Researcher: The target is an XRE family transcriptional regulator from Bacteroidales.

Target sequence: MTINERFGKIIRILYGGNKSAFASAIGVTPSVVDNITGKRQGNPSFEVIEKVSALAEVNIEWLITGKGEAFDFRSEEERRAQDIRRTSEVEIKLIEMLSTKDDTIRQQAEDIGRLKERINQLERRLEKTAGGANIEHTANAG

Starting nanobody, numbered sequentially: QVQLVESGGGLVQAEGSLRLSCLVSGDIFSISSLGWYRQAPGKQREFVARIIPSGNTYYADSVRGRFTISKDNSKKTLYLQMGSLQPEDTAVYYCRLGAGRDYWGQGTQVTVSS

Backbone model:
């Protein structure tokens, strides 16, 4: 489905086939709409696409790419409620991720502490062994 | 100026029927998305039914099979035929017209007694 055909679908579904009503709704002349949907199959300008984006019922991503749902008939209240839920879900997920990272850092710090203590213990054993052997030799030399 | 006026609400016994009407002033009736919403006390307003200019209809799961949305372009009137009514359907019912922005009626009370 070409972008020109998608404009046609907007007119058919949302405006009952009335090109003049669509042109008026987005603030363009009927000739602009005819250029896009008629024989010329002209490419809509960025300005025209921007004007269509003001229609809350049209999914602009679908208009541009052809993918996804074409229309959104939800009220402003429904859309706002969905946005609030999404934002809250993202915030909760971020808090969980931060908590998980905090736990990881704490565990790594504990591991480092255990390794440092083990190194210290091994170093003390080596010094004690070397010091003891040295004392033995010095004491008997004499 | 677009104005929407609902009527037909009232008190009805469970399993009963009601027909709501919404008279729309203005020339944009036939080219607009039209719908019914409802709001029970303490709850958010929720979608009930919608009819778009092509004639396609959509319903909330909770009312599918019991409610029918329709319109009469010549009378600029939107209808909601409500059947098999239950106490859970008790709410203020609002008519909505969507044409780039939302237009709402004042609402009509529907009360379903058990």
């Amino acid at each position: 489905m070409t972008i020109n055909e998608r404009f046609g679908k907007i007119i058919r579904i949302l405006y009952g086939g009335n090109k003049s009503a669509f042109a008026s709704a987005i603030g363009v002349t009927p000739s602009v709409v005819d250029n896009i949907t008629g024989k010329r199959q002209g490419n809509p300008s960025f300005e025209v696409i921007e004007k269509v984006s003001a229609l809350a019922e049209v999914n602009i991503e679908w208009l541009i790419t052809g993918k996804g749902e074409a229309f959104d008939f939800r009220s402003e209240e429904e859309r706002r409620a969905q946005d609030i839920r999404r934002t809250s879900e993202v915030e909760i997920k971020l808090i969980e991720m931060l908590s998980t990272k905090d736990d990881t850092i704490r565990q790594q710090a504990e591991d480092i502490g255990r390794l440092k203590e083990r190194i210290n213990q091994l170093e003390r054993r080596l010094e004690k062994t070397a010091g003891g052997a040295n004392i033995e030799h010095t004491a008997n030399a004499g | 100026q677009v104005q929407l006026v609902e009527s037909g609400g009232g008190l009805v016994q469970a399993e009963g029927s009601l027909r709501l009407s919404c008279l729309v002033s203005g020339d944009i009736f036939s080219i607009s998305s039209l719908g019914w919403y409802r709001q029970a006390p303490g709850k958010q307003r929720e979608f009930v039914a919608r009819i778009i200019p092509s004639g396609n209809t959509y319903y909330a799961d909770s009312v599918r099979g019991r409610f029918t949305i329709s319109k009469d372009n010549s009378k600029k009137t939107l209808y909601l035929q409500m059947g098999s009514l239950q106490p859970e359907d008790t709410a203020v019912y609002y008519c909505r017209l969507g044409a780039g922005r939302d237009y709402w009626g004042q609402g009509t009370q529907v009360t379903v007694s058990s």

Modeller: All structures and binding effects here are computed, not measured.

Researcher: The first candidate combines I52L in CDR2 with G98T and D102E in CDR3. I52 packs against target F73, G98 grazes target E57, and D102 lies against target S75 and E76, hydrogen-bonding to E76's backbone. Do they weaken or strengthen predicted binding?

Modeller: They weaken it. No reliable pose emerges, and we can't blame any one mutation.

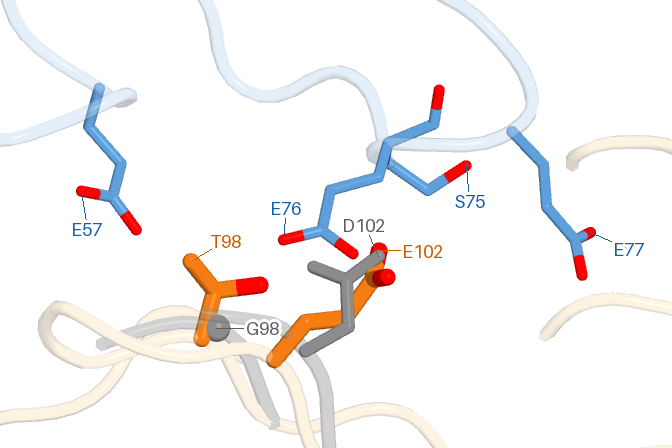
D102E and G98T on the earlier pose near target E57, S75 and E76, with old side chains gray, new ones orange and target residues blue. In every panel, a dashed line is a polar contact in that particular model; a bond that most other predictions lack is treated as absent in the text.

Researcher: Back on the starting design, take S33T, G98T and G100R. S33, in CDR1, brushes target F73; G98 grazes target E57, to which G100's backbone hydrogen-bonds. Is this bad news for binding?

Modeller: Yes, predicted binding suffers, and the placement is uncertain. Replacing two glycines may restrict CDR3.

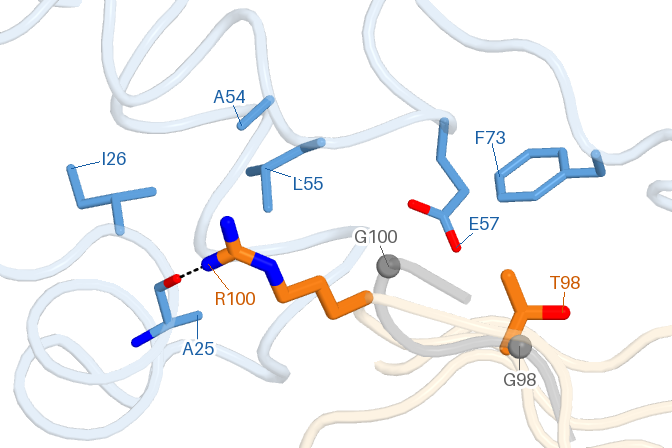
G100R and G98T near target A25, A54 and E57.

Researcher: I31 in CDR1 rests on target Y15, S54 in CDR2 skims target I13, and D102 holds the backbone of target E76. Is binding better after I31M, S54W and D102N?

Modeller: It's predicted to be worse. Without a dependable pose, contacts can't explain why.

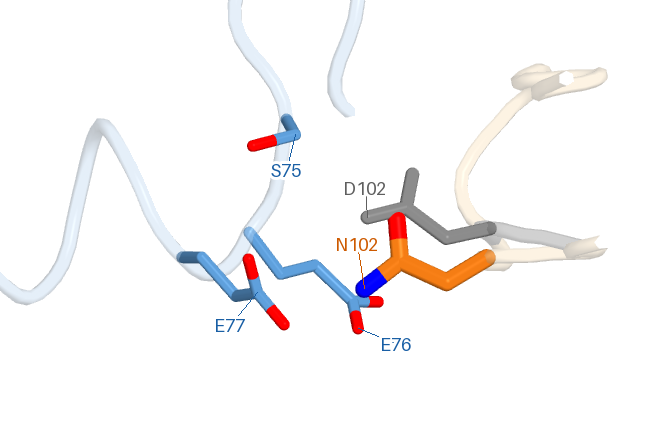
D102N on the earlier pose near target S75 and E76.

Researcher: Does I52L alone, at the contact with target F73, strengthen binding?

Modeller: No, modelled binding gets weaker, with no settled pose. Leucine is as hydrophobic as isoleucine but branches farther from the backbone, so shape probably matters here.

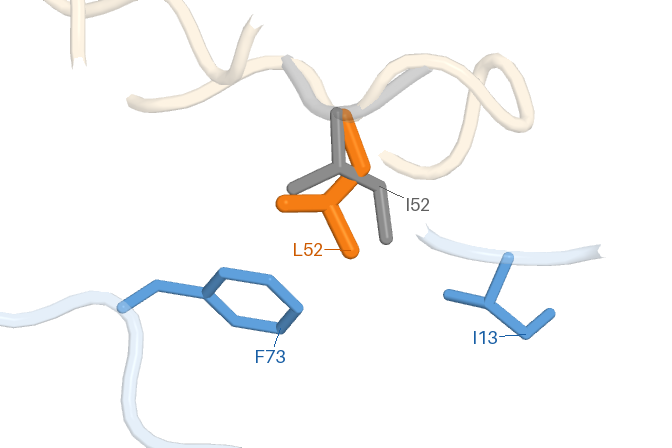
I52L on the earlier pose near target I13 and F73.

Researcher: D102 bonds to target E76's backbone while sitting near its negative charge. Does D102E alone weaken binding?

Modeller: It's predicted to, and the pose is unclear. Glutamate keeps the charge but reaches farther, which may spoil that hydrogen bond.

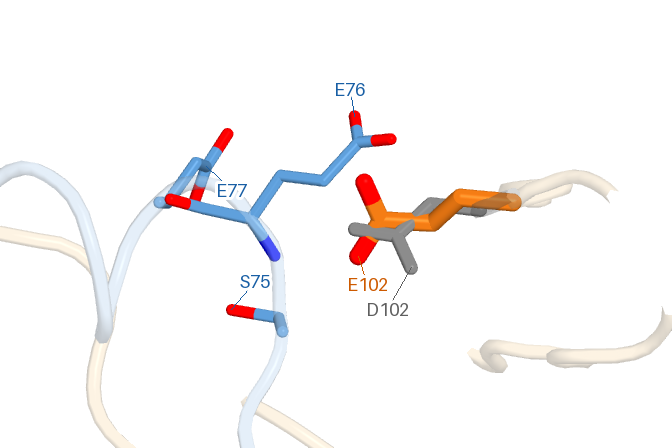
D102E on the earlier pose near target S75 and E76.

Researcher: I52V shortens the side chain touching target F73. Should it bind worse than the starting design?

Modeller: No, it's predicted to bind better, and becomes the best design so far. The pose shifts and V52 packs against target L14. Framework Y37 trades target E78 for F73's backbone, framework Q44 and R45 gain contacts with target E78 and S75, and I31 leaves target Y15. Valine keeps isoleucine's early branch with less bulk, which may permit this seating.

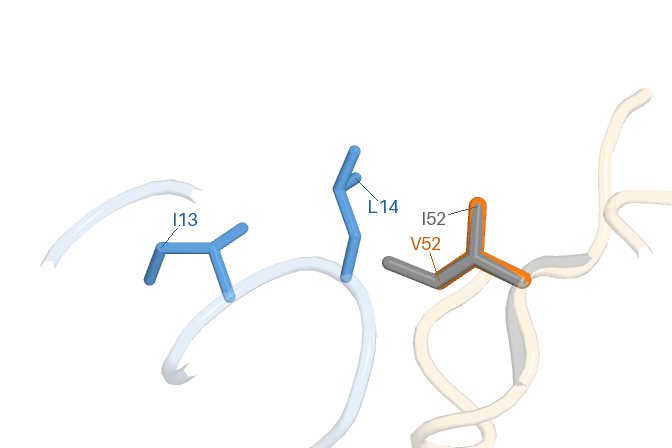
I52V on the new pose near target I13 and L14.

Researcher: With V52 now against target L14, does V52P weaken or strengthen binding?

Modeller: It greatly weakens predicted binding, leaving no credible pose. Proline's ring constrains the backbone and, directly before the binder's P53, may distort CDR2.

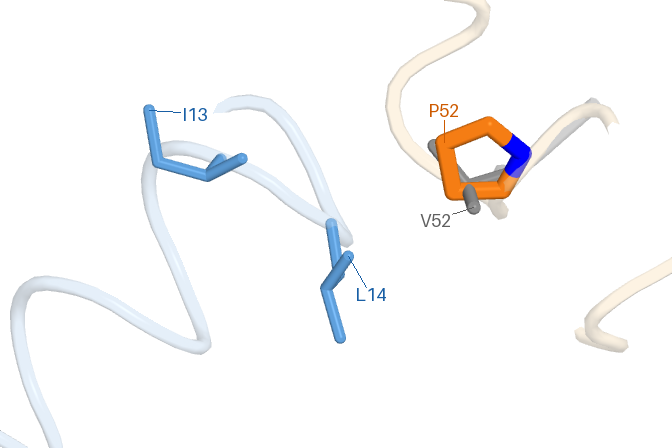
V52P on the earlier pose near target I13 and L14.

Researcher: In the V52 design, S33 hydrogen-bonds to target E57. R50, in CDR2, forms a salt bridge with E57 and touches target F73, while G100 brushes target A54. Are S33D, R50N and G100S bad news?

Modeller: Yes, predicted binding suffers badly and the pose is unresolved. Removing a positive charge and adding a negative one beside E57 is a plausible cause, though neither change is isolated.

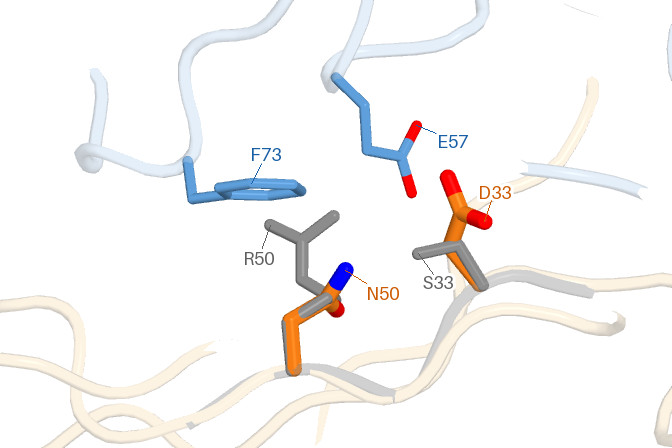
R50N and S33D on the earlier pose near target E57 and F73.

Researcher: I31 currently leans on target S24. Is binding better after I31E?

Modeller: No, it's computed to be much worse, with no trustworthy placement. Glutamate may be costly to bury by the small, uncharged side chains of target A21, S24 and A25.

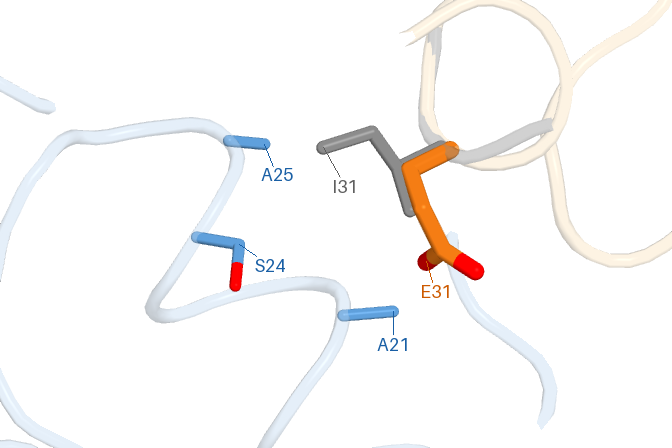
I31E on the earlier pose near target A21, S24 and A25.

Researcher: A99, in CDR3, has no consistent target contact. Does A99L strengthen binding?

Modeller: Yes, greatly in the prediction, so it joins V52 in the best design so far. L99 packs against target A25, probably covering nonpolar surface that alanine can't reach. The pose moves: I31 gains target A25 and a backbone hydrogen bond to Y15, and framework F47 meets target S75. The contacts that Y37, Q44 and R45 gained earlier disappear.

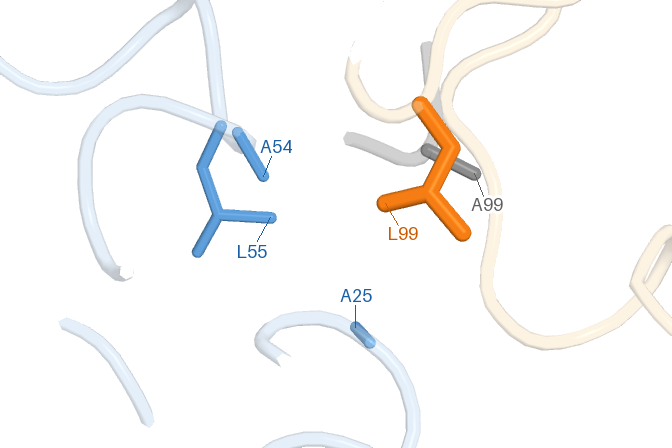
A99L near target A25, A54 and L55.

Researcher: Next come S54V, Y58W and L99M. S54 hydrogen-bonds to the backbones of target I13 and L14, Y58 in CDR2 touches target F73, and L99 covers target A25. Do they weaken binding?

Modeller: Yes, predicted binding drops sharply, without a convincing pose. Valine lacks serine's hydroxyl for bonding to I13, but the other mutations could also be responsible.

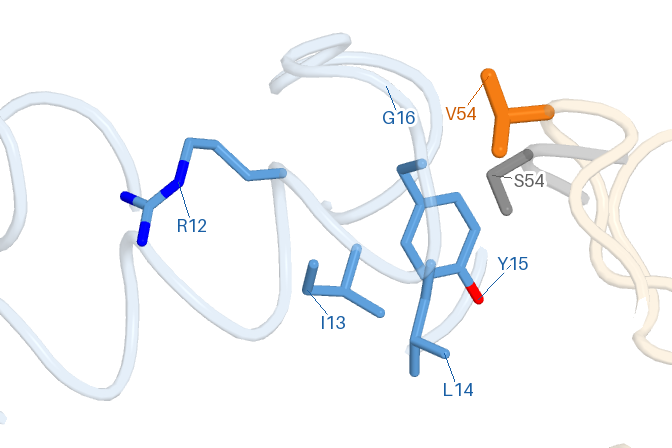
S54V near target I13, L14 and Y15.

Researcher: S33 hydrogen-bonds to target E57. Should S33T alone bind worse than the best design so far?

Modeller: Yes, far worse by prediction. T33 keeps the bond and adds packing against E57, but the pose shifts, R50 loses its salt bridge to E57, and F47 leaves target S75. The extra methyl may disturb how these residues share E57 in this design.

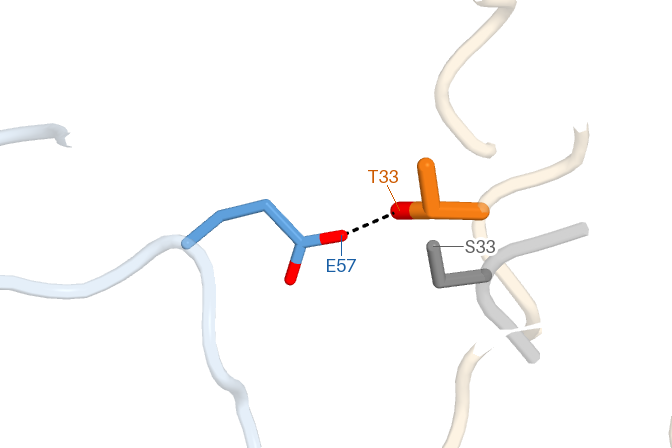
S33T near target E57.

Researcher: S33 and R50 both engage target E57, R50 also bonds to target F73's backbone, and S54 holds target I13 and L14. Do S33H, R50G and S54N weaken or strengthen binding?

Modeller: They weaken predicted binding severely. H33 bonds to E57 and L14's backbone, but G50 has no lasting contact and N54 merely packs against I13. As the binder moves, I31 loses target Y15, S24 and A25. The gains, including some by the framework, apparently can't replace so many anchors.

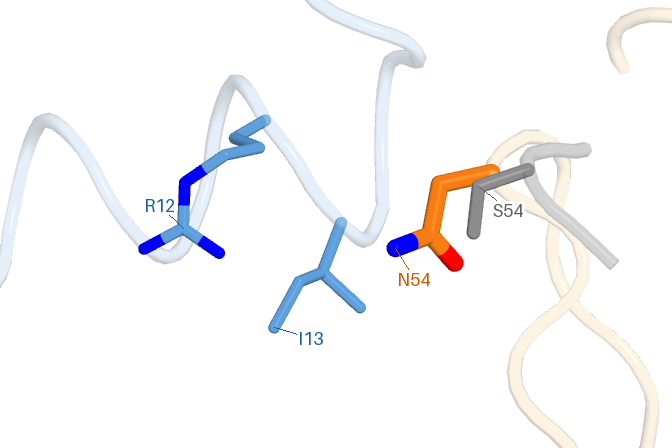
S54N on the new pose near target R12 and I13.

Researcher: In the best design so far, D102 makes no stable target contact. Is D102E bad news here?

Modeller: Yes, predicted binding falls steeply. E102 forms a salt bridge with target R79 but also approaches the negative target E76. Repulsion may outweigh the new pairing.

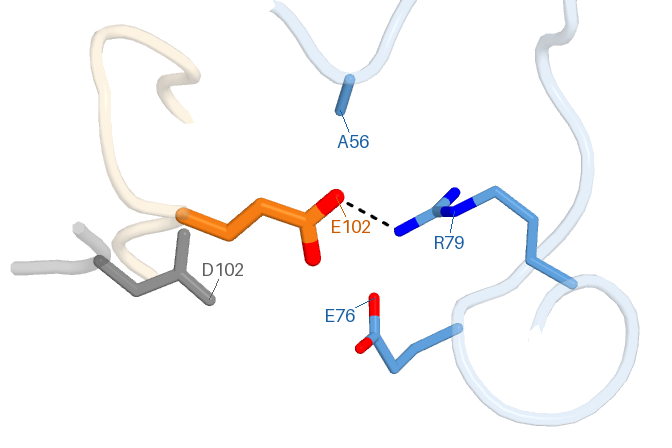
D102E near target E76 and R79.

Researcher: G98 also lacks a regular target contact now. Is binding better after G98T?

Modeller: Not better; it's predicted to be about the same. T98 only grazes target A56, probably too lightly to matter, and isn't kept.

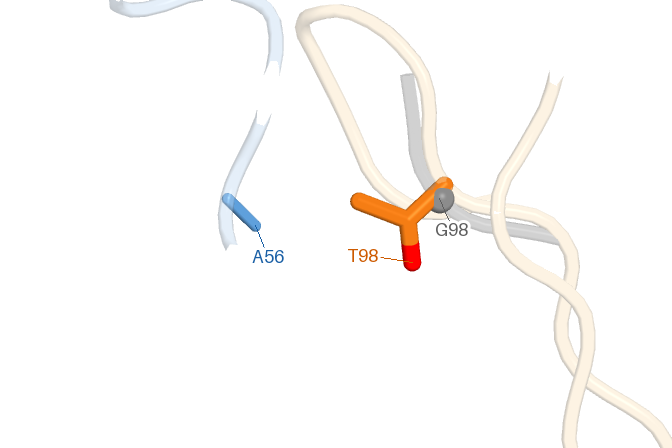
G98T on the new pose near target A56.

Researcher: Take S33T, G98T and G100R on the design carrying V52 and L99. S33 bonds to target E57, G98 is free, and G100 makes a backbone hydrogen bond with target A54. Does this strengthen binding?

Modeller: Yes, it strengthens predicted binding, and all three are kept. Both threonines pack against E57, with T33 retaining the hydrogen bond. R100 lies against A54 and bonds to target A25's backbone. The pose shifts, so Y37 engages target E78 and R45 pairs with target E77, although some packing by I31, F47 and R50 is lost.

Since neither threonine helps alone, the gain may come from R100 or from cooperation. The same trio fares worse on the starting design, so it seems to depend on V52, L99 or both.

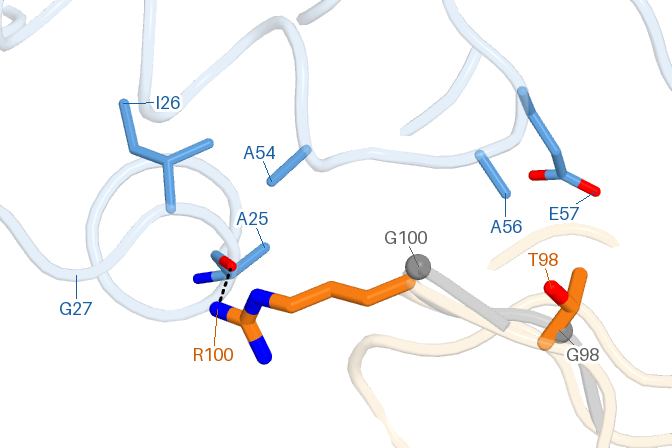
G100R and G98T on the new pose near target A25, A54 and E57.

Researcher: Which design is best overall?

Modeller: The one carrying S33T, I52V, G98T, A99L and G100R. It has a confident modelled interface and is predicted to bind far better than the start.

Final sequence: QVQLVESGGGLVQAEGSLRLSCLVSGDIFSISTLGWYRQAPGKQREFVARIVPSGNTYYADSVRGRFTISKDNSKKTLYLQMGSLQPEDTAVYYCRLTLRRDYWGQGTQVTVSS

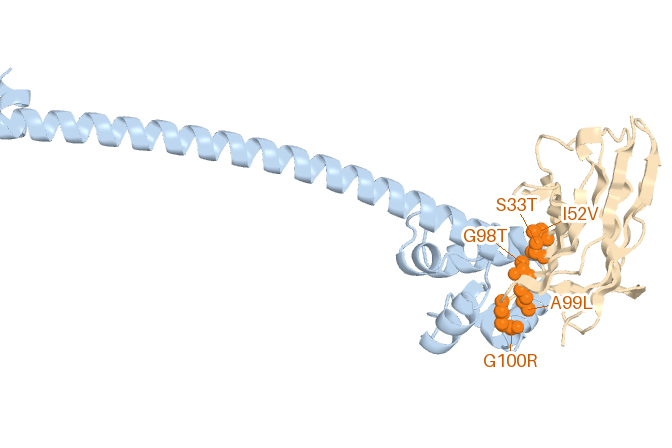
The final complex, with target pale blue, binder pale orange and mutated side chains as orange spheres.

Researcher: What does this target want from a binder?

Modeller: The predictions favor nonpolar side chains of the right shape: valine at 52 against target L14, leucine at 99 near target A25 and L55, and isoleucine at 31 against target A21 and A25. Polar anchors surround them, with S54 bonding to the backbone of target I13 and L14. T33 and T98 suit target E57 when accompanied by R100, which bonds to A25's backbone.

Along target F73 to E78, the favored design keeps aromatic Y37 and W104, positive R45, R50 and R96, and the short aspartate at 102. The predictions argue against leucine or proline at 52, glutamate at 31 or 102, and threonine at 33 on its own. Combinations that remove R50 or S54 also fare poorly, though neither loss is isolated.